# Antibody variants against a DUF2147 domain-containing protein

The target was a DUF2147 domain-containing protein from the Sinorhizobium/Ensifer group.

Target sequence: MKIVIRRMMMATAVMLLTTGAAHADPIEGDFRTPKTGATAKVAACGASFCMTYTSGAFNGKQFAAFASTGNGKYSGKLIDFTNGGKEYTGKAEIAGSDIKVSGCVMGGLVCKDEIFKRL

Starting antibody Fv, numbered sequentially along each chain: VH: EVQLLESGGGLVQPGGSLRLSCAASGFTSNFDVMAWVRQAPGKGLEWVSRIMKDGSNTHYADSVKGRFTISRDNSKNTLYLQMNSLRAEDTAVYYCAGMNFYLDDESFSLDFDMKDHWGQGTLVTVSS VL: DIQMTQSPSSLSASVGDRVTITCRASQSIDNYLAWYQQKPGKAPKLLIYKASTLQTGVPSRFSGSGSGTEFSLTISGLQPDDFATYYCQQLDVLPFTFGQGTKVEIK

The two are predicted to dock like this:
Amino acid sequence: MKIVIRRMMMATAVMLLTTGAAHADPIEGDFRTPKTGATAKVAACGASFCMTYTSGAFNGKQFAAFASTGNGKYSGKLIDFTNGGKEYTGKAEIAGSDIKVSGCVMGGLVCKDEIFKRL
Amino acid sequence: EVQLLESGGGLVQPGGSLRLSCAASGFTSNFDVMAWVRQAPGKGLEWVSRIMKDGSNTHYADSVKGRFTISRDNSKNTLYLQMNSLRAEDTAVYYCAGMNFYLDDESFSLDFDMKDHWGQGTLVTVSS
Amino acid sequence: DIQMTQSPSSLSASVGDRVTITCRASQSIDNYLAWYQQKPGKAPKLLIYKASTLQTGVPSRFSGSGSGTEFSLTISGLQPDDFATYYCQQLDVLPFTFGQGTKVEIK
Repeated sequence: MKIVIRRMMMATAVMLLTTGAAHADPIEGDFRTPKTGATAKVAACGASFCMTYTSGAFNGKQFAAFASTGNGKYSGKLIDFTNGGKEYTGKAEIAGSDIKVSGCVMGGLVCKDEIFKRL
Repeated sequence: EVQLLESGGGLVQPGGSLRLSCAASGFTSNFDVMAWVRQAPGKGLEWVSRIMKDGSNTHYADSVKGRFTISRDNSKNTLYLQMNSLRAEDTAVYYCAGMNFYLDDESFSLDFDMKDHWGQGTLVTVSS
Repeated sequence: DIQMTQSPSSLSASVGDRVTITCRASQSIDNYLAWYQQKPGKAPKLLIYKASTLQTGVPSRFSGSGSGTEFSLTISGLQPDDFATYYCQQLDVLPFTFGQGTKVEIK
């Protein structure tokens, strides 16, 4: 089977949008991902929040970009670098100090949920 | 062993209403996803609607949006389709389908196996 | 909505033939494509999902291939039981649209 690789445009963080007293979004921070133990940073990137690995095999690679949908919920795209860069529909939700990140295919028919633990 | 049986079809005038039921029986009939698919006489298959196990995340084809409502009662293992404001174009055999997905816990990818089950359909005729 | 275009709309073939049915999506659906067989008066039967994964109990003479926008179903060594109508369905993006069908008839 041929796998079609979809590329997510890496959003370059341009700090021109917020000067002075910026308000951190609850999703922002440093987290440990549960399956590999790799760390990731979640930070504002334009109108979205970008998730980038900060350790492990894919250190430095952005794997998600989510927009807030209100009430501590977010949606966007996820990339699975272990599967040819395959894109998933992504969701995230604030879970206390942690975040729940979900990757889905087939309009939400098949999903996996993971709790990213805040560091 | 899992069987799906649709009921509630029949003849109805335009503008009328019908409620279809799909009863699931057999072992483990609590499907991850249930759906309605219809087929007009002599025509192809048309996706109508689906509903997730928890009753959330419903979706409808544009041709039925606002007129049809999907729901499920997991305590009775039954799927429903409430059809209002029926039109001649809604004349079809309506099939109930249930799907289960099985994921490999050892993979980071969303690779999966799938099993489906279909009922034999119930005919809805919308005619003056 | 993603448009699914099957071709041919019908074909005539003999027992033993190799037949190929194609399905084209109006945008990429990765490999989230299913193939169904339907006989008159019966519910559809799932043959293949994820473009190429054969459902349990389906004879190995059925195979699927493709990804992105172009997909095919091949029947190698057509049998009497295979004369039916075949549908593709995309399962990537709601609504999960079907192709228009391909009727395979005995020659």

All structures and effects on binding are a model's presumably reasonable guesses, and none was measured.

## The binder around target M106

The first design combined heavy F101L with light S28E and L91V. Heavy F101 had rested on target M106, L109 and V110, light L91 touched M106, and light S28 had no regular partner. The design was predicted to bind worse than the start. It could not be placed reliably on the target, perhaps because two smaller side chains left the hydrophobic patch poorly covered.

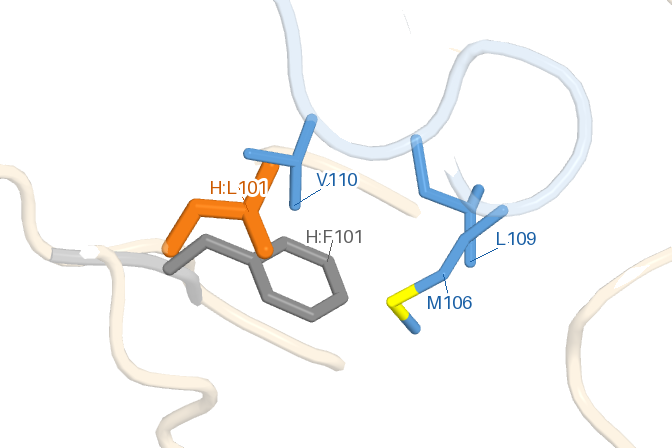
Heavy F101L, overlaid on the earlier pose near target M106, L109 and V110, with the old side chain gray, the new one orange and the target blue. Throughout, dashed lines are the polar contacts of just the one model drawn; the text goes by what most predictions agree on, which may be fewer bonds.

Next came light N31M, D92W and F96M. Light N31 had no lasting contact, D92 shared a backbone hydrogen bond with target G107, and F96 lay against target M106 and L109. These changes were expected to hurt. Light W92 kept the backbone bond, but M96 reached only M106. The binder also shifted, and heavy S107 and S109 lost their backbone bonds to target K112, which may account for the decline.

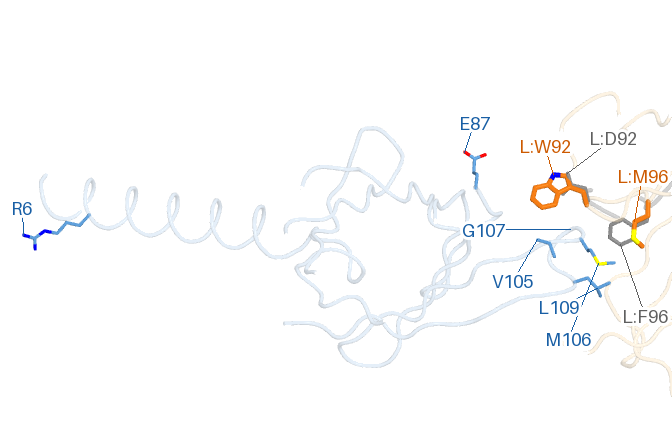
Light D92W and F96M near target V105, M106, G107 and L109.

## CDR-H3 and its supporting loops

Heavy E106D and L110Y altered one residue without a stable partner and one nestled among target Y88, C104, V105, C111 and K112. The pair was predicted to improve binding, and this design became the running best. Heavy D106 bonded through its backbone to K112, while Y110 kept most of the leucine's contacts and hydrogen-bonded to the backbone of target G103. The new bonds may have outweighed light Y32 losing hold of target K86.

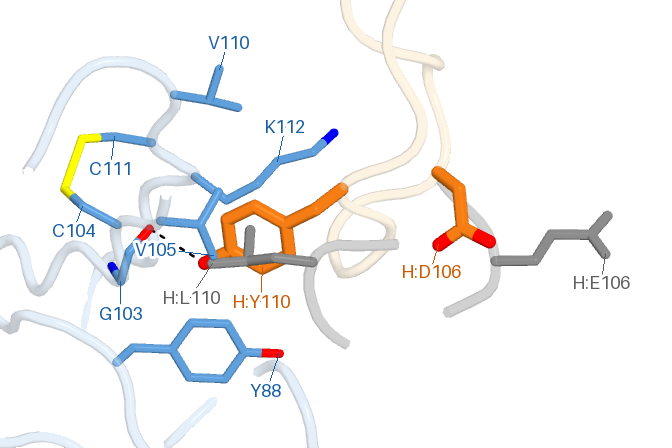
Heavy L110Y and E106D near target Y88, G103, V105 and K112.

Heavy F101D and light F96V replaced two rings that both covered target M106 and L109. The result was expected to be a much weaker binder, and no dependable binding position emerged. Pressing a carboxylate against nonpolar residues is costly, and the short valine probably compounded the loss.

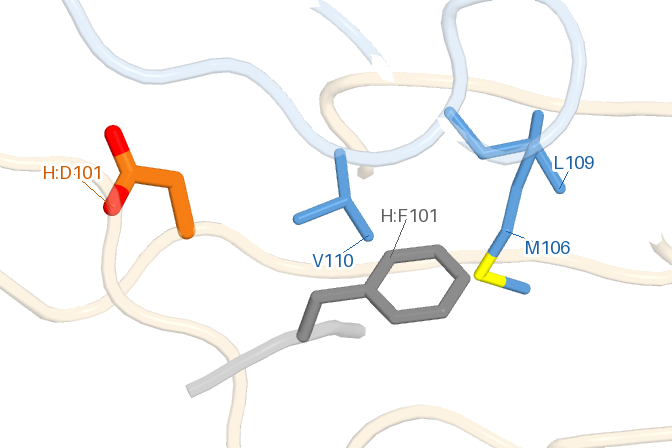
Heavy F101D, overlaid on the earlier pose beside target M106, L109 and V110.

The following design carried heavy S29F, F108L and Y110L. Heavy S29 had no regular contact, F108 touched target K35 and E114, and Y110 occupied the site by target Y88 and G103. It was predicted to bind better and became the running best. Heavy L108 lay against target K35 and T36, the restored L110 formed a backbone bond to Y88, and light Y32 again touched target K86. Heavy F29 made no lasting contact. The leucines may have let the loop settle better, although no single change could be credited.

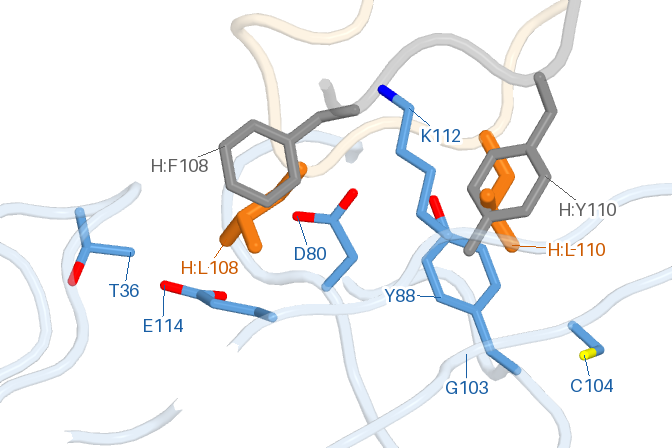
Heavy Y110L and F108L near target T36, Y88, G103, K112 and E114.

Heavy L108F was then paired with light F96L. The heavy leucine had contacted target K35 and T36, and the light phenylalanine target M106 and L109. The combination was predicted to be highly damaging. Heavy F108 kept its neighbours and added target T82, whereas light L96 only grazed L109, making lost hydrophobic cover the likelier cause.

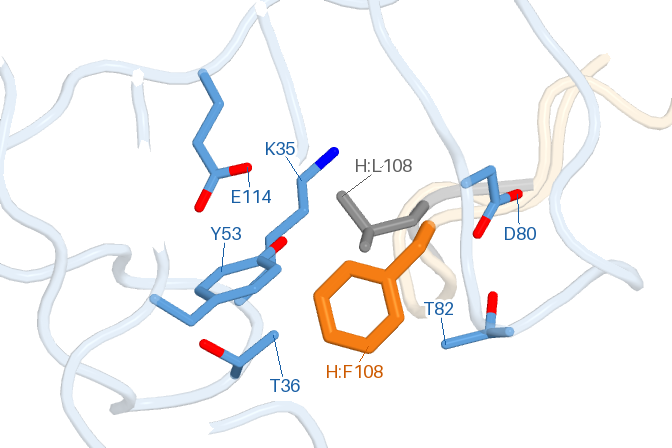
Heavy L108F near target K35, T36 and T82.

Heavy L103F and F112Q changed residues that met target V110 and K112, and target M106 and V110, respectively. Binding was predicted to be much worse. Heavy F103 added target C111, but Q112 merely brushed target Y88 and V105, and heavy L108 and L110 lost contacts. A polar amide was probably a poor substitute for a ring on this nonpolar surface.

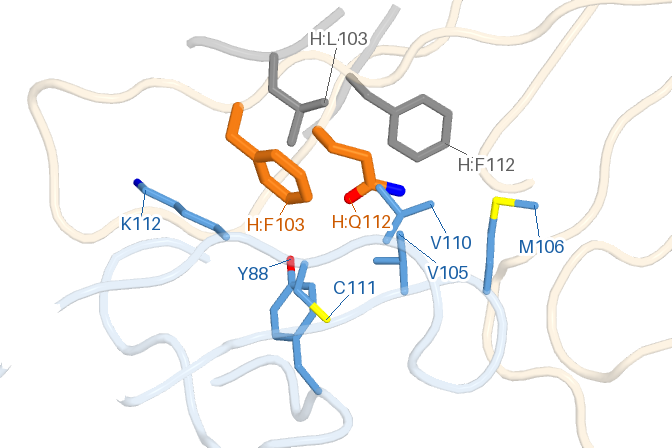
Heavy L103F and F112Q near target Y88, V105, M106, V110 and K112.

Another design combined heavy V33A and D105E. Heavy V33 had leaned on target L109, while D105 only skimmed target K35 and K112. The changes were predicted to impair binding. The alanine scarcely reached L109, and the glutamate only brushed K112. Heavy R50 gained a bond to the backbone of target G107, but heavy L110 lost its bond to target Y88. Thinner cover of L109 was one plausible cause.

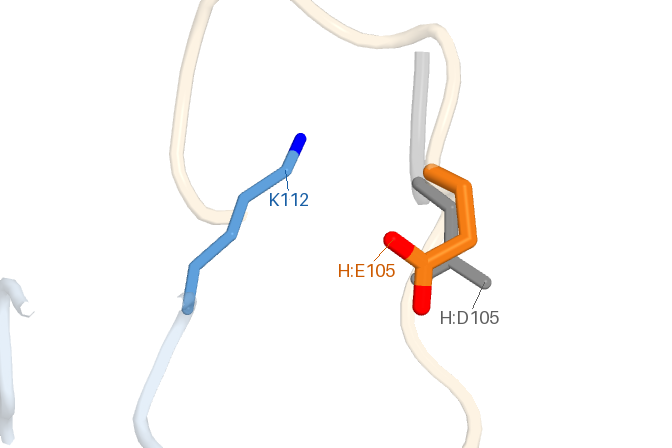
Heavy D105E beside target K112.

Heavy L108F reappeared with heavy L110P, changing the leucine on target K35 and T36 and the one seated by target Y88, G103 and V105. This was expected to hurt greatly. Both new residues made only glancing contact, and heavy S109 lost its backbone bond to target K112. Proline restricts the backbone and lacks an amide hydrogen, so it may have distorted a stretch that bonded through its main chain.

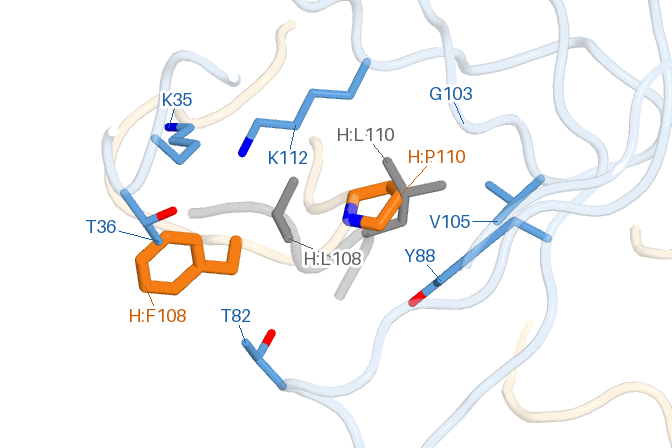
Heavy L108F and L110P near target K35, Y88, G103, V105 and K112.

Heavy R50S and L108K were tried with light F96Y. Heavy R50 had skimmed target G107 and L109, heavy L108 touched target K35 and T36, and light F96 covered target M106 and L109. A much weaker binder was expected. Heavy S50 had no stable partner, K108 hardly reached target D80, and heavy S109 and L110 lost backbone bonds. Light Y96 kept L109 but traded packing against M106 for a bond to its backbone. The new lysine may have been unwelcome near K35.

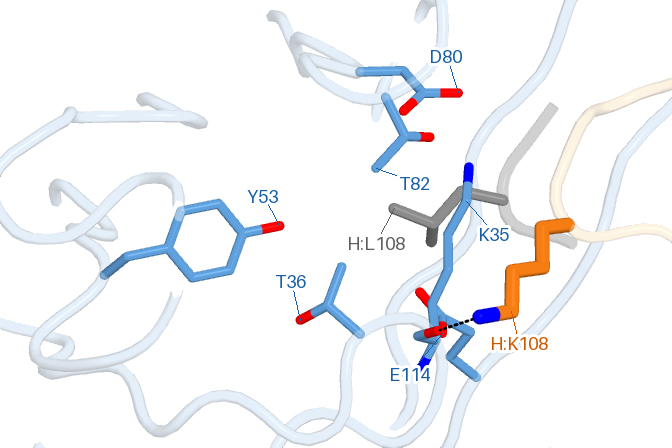
Heavy L108K near target K35, T36 and D80.

## The middle of CDR-H3 and the CDR-L3 edge

Heavy S107N came with light L91Y and F96L. The serine had hydrogen-bonded to target K112, light L91 grazed target M106, and light F96 sat on M106 and L109. The design was predicted to bind far worse and had no trustworthy placement, so the cause remained uncertain. Light F96L had, however, featured in an earlier large decline.

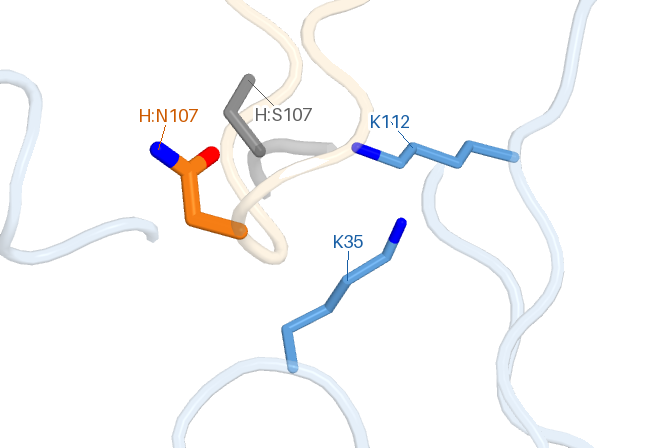
Heavy S107N near target K35 and K112.

Heavy L103F and S107D were then combined with light L94E. Heavy L103 had touched target V110 and K112, heavy S107 bonded to K112, and light L94 only brushed target G107. These changes were expected to help greatly, and the design became the running best.

The binder shifted, and heavy D107 hydrogen-bonded to target T33 and T36 and to the backbone of K35 and T36. Hydroxyls and backbone amides suit a carboxylate, which may have offset the like charge of nearby target E114. Heavy D105 formed a salt bridge with K35, while heavy L108 moved onto target F63, L78 and F116. Heavy F103 spread across target V105, V110, C111 and K112. Light E94 and heavy R50 met target L109 as heavy V33 and F101 left it. No change was isolated, but L103F appearing here pointed toward F112Q as the earlier liability.

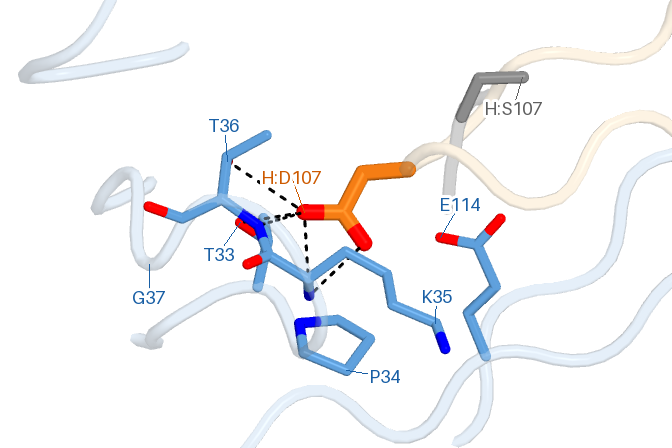
Heavy S107D beside target T33, P34, K35, T36 and E114, with the old binder overlaid on the new pose.

Heavy F101N and F103R, with light L91V, replaced side chains that together covered target V105, M106, V110, C111 and K112. The set was predicted to impair binding severely, and its position could not be established. Polar and charged groups probably suited the hydrophobic patch badly, with the arginine also facing K112.

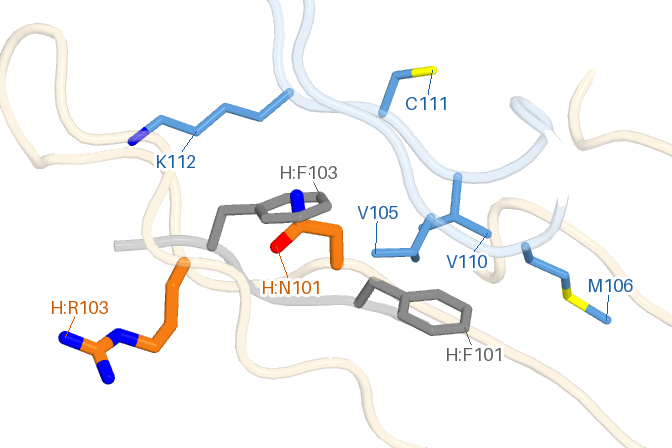
Heavy F103R and F101N near target V105, M106, V110 and K112.

Heavy R50F and light E94D and F96M each changed a residue touching target L109, with light F96 also on target M106. They were predicted to be tolerated, leaving binding about the same, and were not carried forward. Heavy F50 kept L109, light D94 lost regular contact, and light M96 retained only M106. The new ring may have compensated for the light chain's retreat from L109.

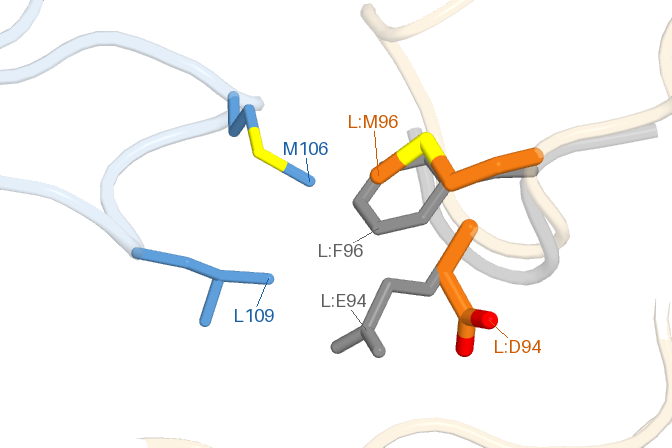
Light F96M and E94D near target M106 and L109.

Heavy D105S, D107L and S109N altered the salt bridge to target K35, the hydrogen bonds around target T33 and T36, and a serine bonded to target T82 and K112. The design was expected to be a far weaker binder. Heavy S105 made a backbone bond to K112, L107 lay on target E114 and F116, and N109 scarcely touched target D80 and N83. Heavy L108 lost target F63 and F116, suggesting that the polar anchors had also held it in place.

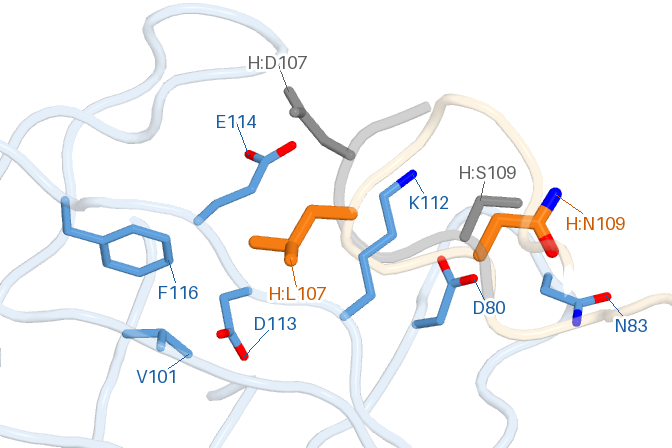
Heavy D107L and S109N near target D80, N83, E114 and F116, with the old binder overlaid on the new pose.

Heavy D105E and L108F were combined with light E94L. Heavy D105 had paired with target K35, heavy L108 sat among target F63, L78, E114 and F116, and light E94 touched target L109. The changes were predicted to be very damaging. Heavy E105 lost the salt bridge, F108 lay instead by target P34, K35 and E114, and light L94 only grazed target G107. Although heavy V33 and F101 regained L109, the larger residues at heavy 105 and 108 may not have fitted the shifted arrangement.

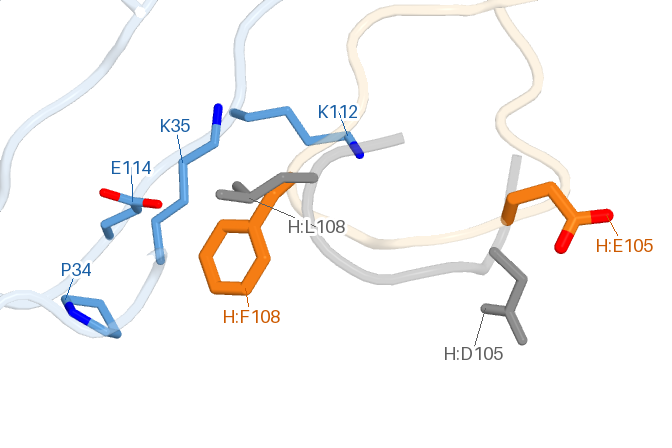
Heavy L108F and D105E near target P34, K35, K112 and E114, with the old binder overlaid on the new pose.

## What the target wants from a binder

The best design overall carried heavy S29F, L103F, E106D, S107D and F108L and light L94E. It was predicted to bind far better than the start, with a confidently modelled interface.

Final sequence: VH: EVQLLESGGGLVQPGGSLRLSCAASGFTFNFDVMAWVRQAPGKGLEWVSRIMKDGSNTHYADSVKGRFTISRDNSKNTLYLQMNSLRAEDTAVYYCAGMNFYFDDDDLSLDFDMKDHWGQGTLVTVSS VL: DIQMTQSPSSLSASVGDRVTITCRASQSIDNYLAWYQQKPGKAPKLLIYKASTLQTGVPSRFSGSGSGTEFSLTISGLQPDDFATYYCQQLDVEPFTFGQGTKVEIK

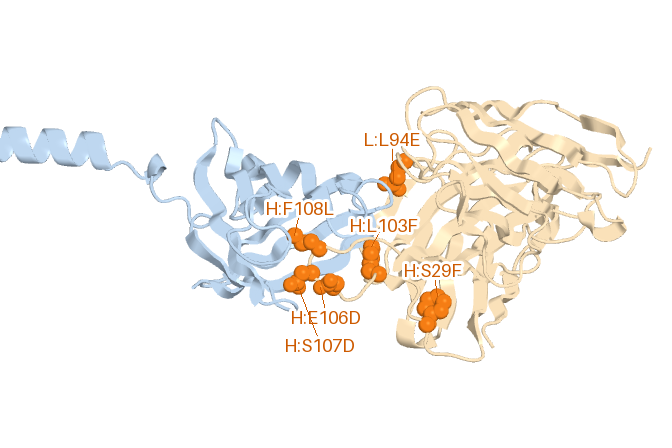
The final complex, with the target pale blue, the binder pale orange and side chains that differ from the start as orange spheres.

Because changes always came in groups, individual preferences remain inferences. The predictions favored hydrophobic cover of target V105, M106, L109 and V110, supplied by phenylalanines at heavy 101, 103 and 112 and light 96, with support from light L91 and heavy M52. Methionine at light 96 was tolerated in a design that also carried heavy F50.

They also favored short acids at heavy 105 and 107, facing target K35 and the T33–T36 stretch, and a CDR-H3 backbone able to hydrogen-bond to target K112. Leucine suited heavy 108, by target F63, L78 and F116, and heavy 110, by target Y88 and G103, where tyrosine was also accommodated. Heavy S109 bonded to target T82, and light D30 paired with target K86.

The predictions argued against polar or charged replacements for the heavy-chain phenylalanines, leucine or valine at light 96, and proline at heavy 110. Designs that lengthened heavy D105 or put phenylalanine or lysine in place of heavy L108 were also expected to bind worse.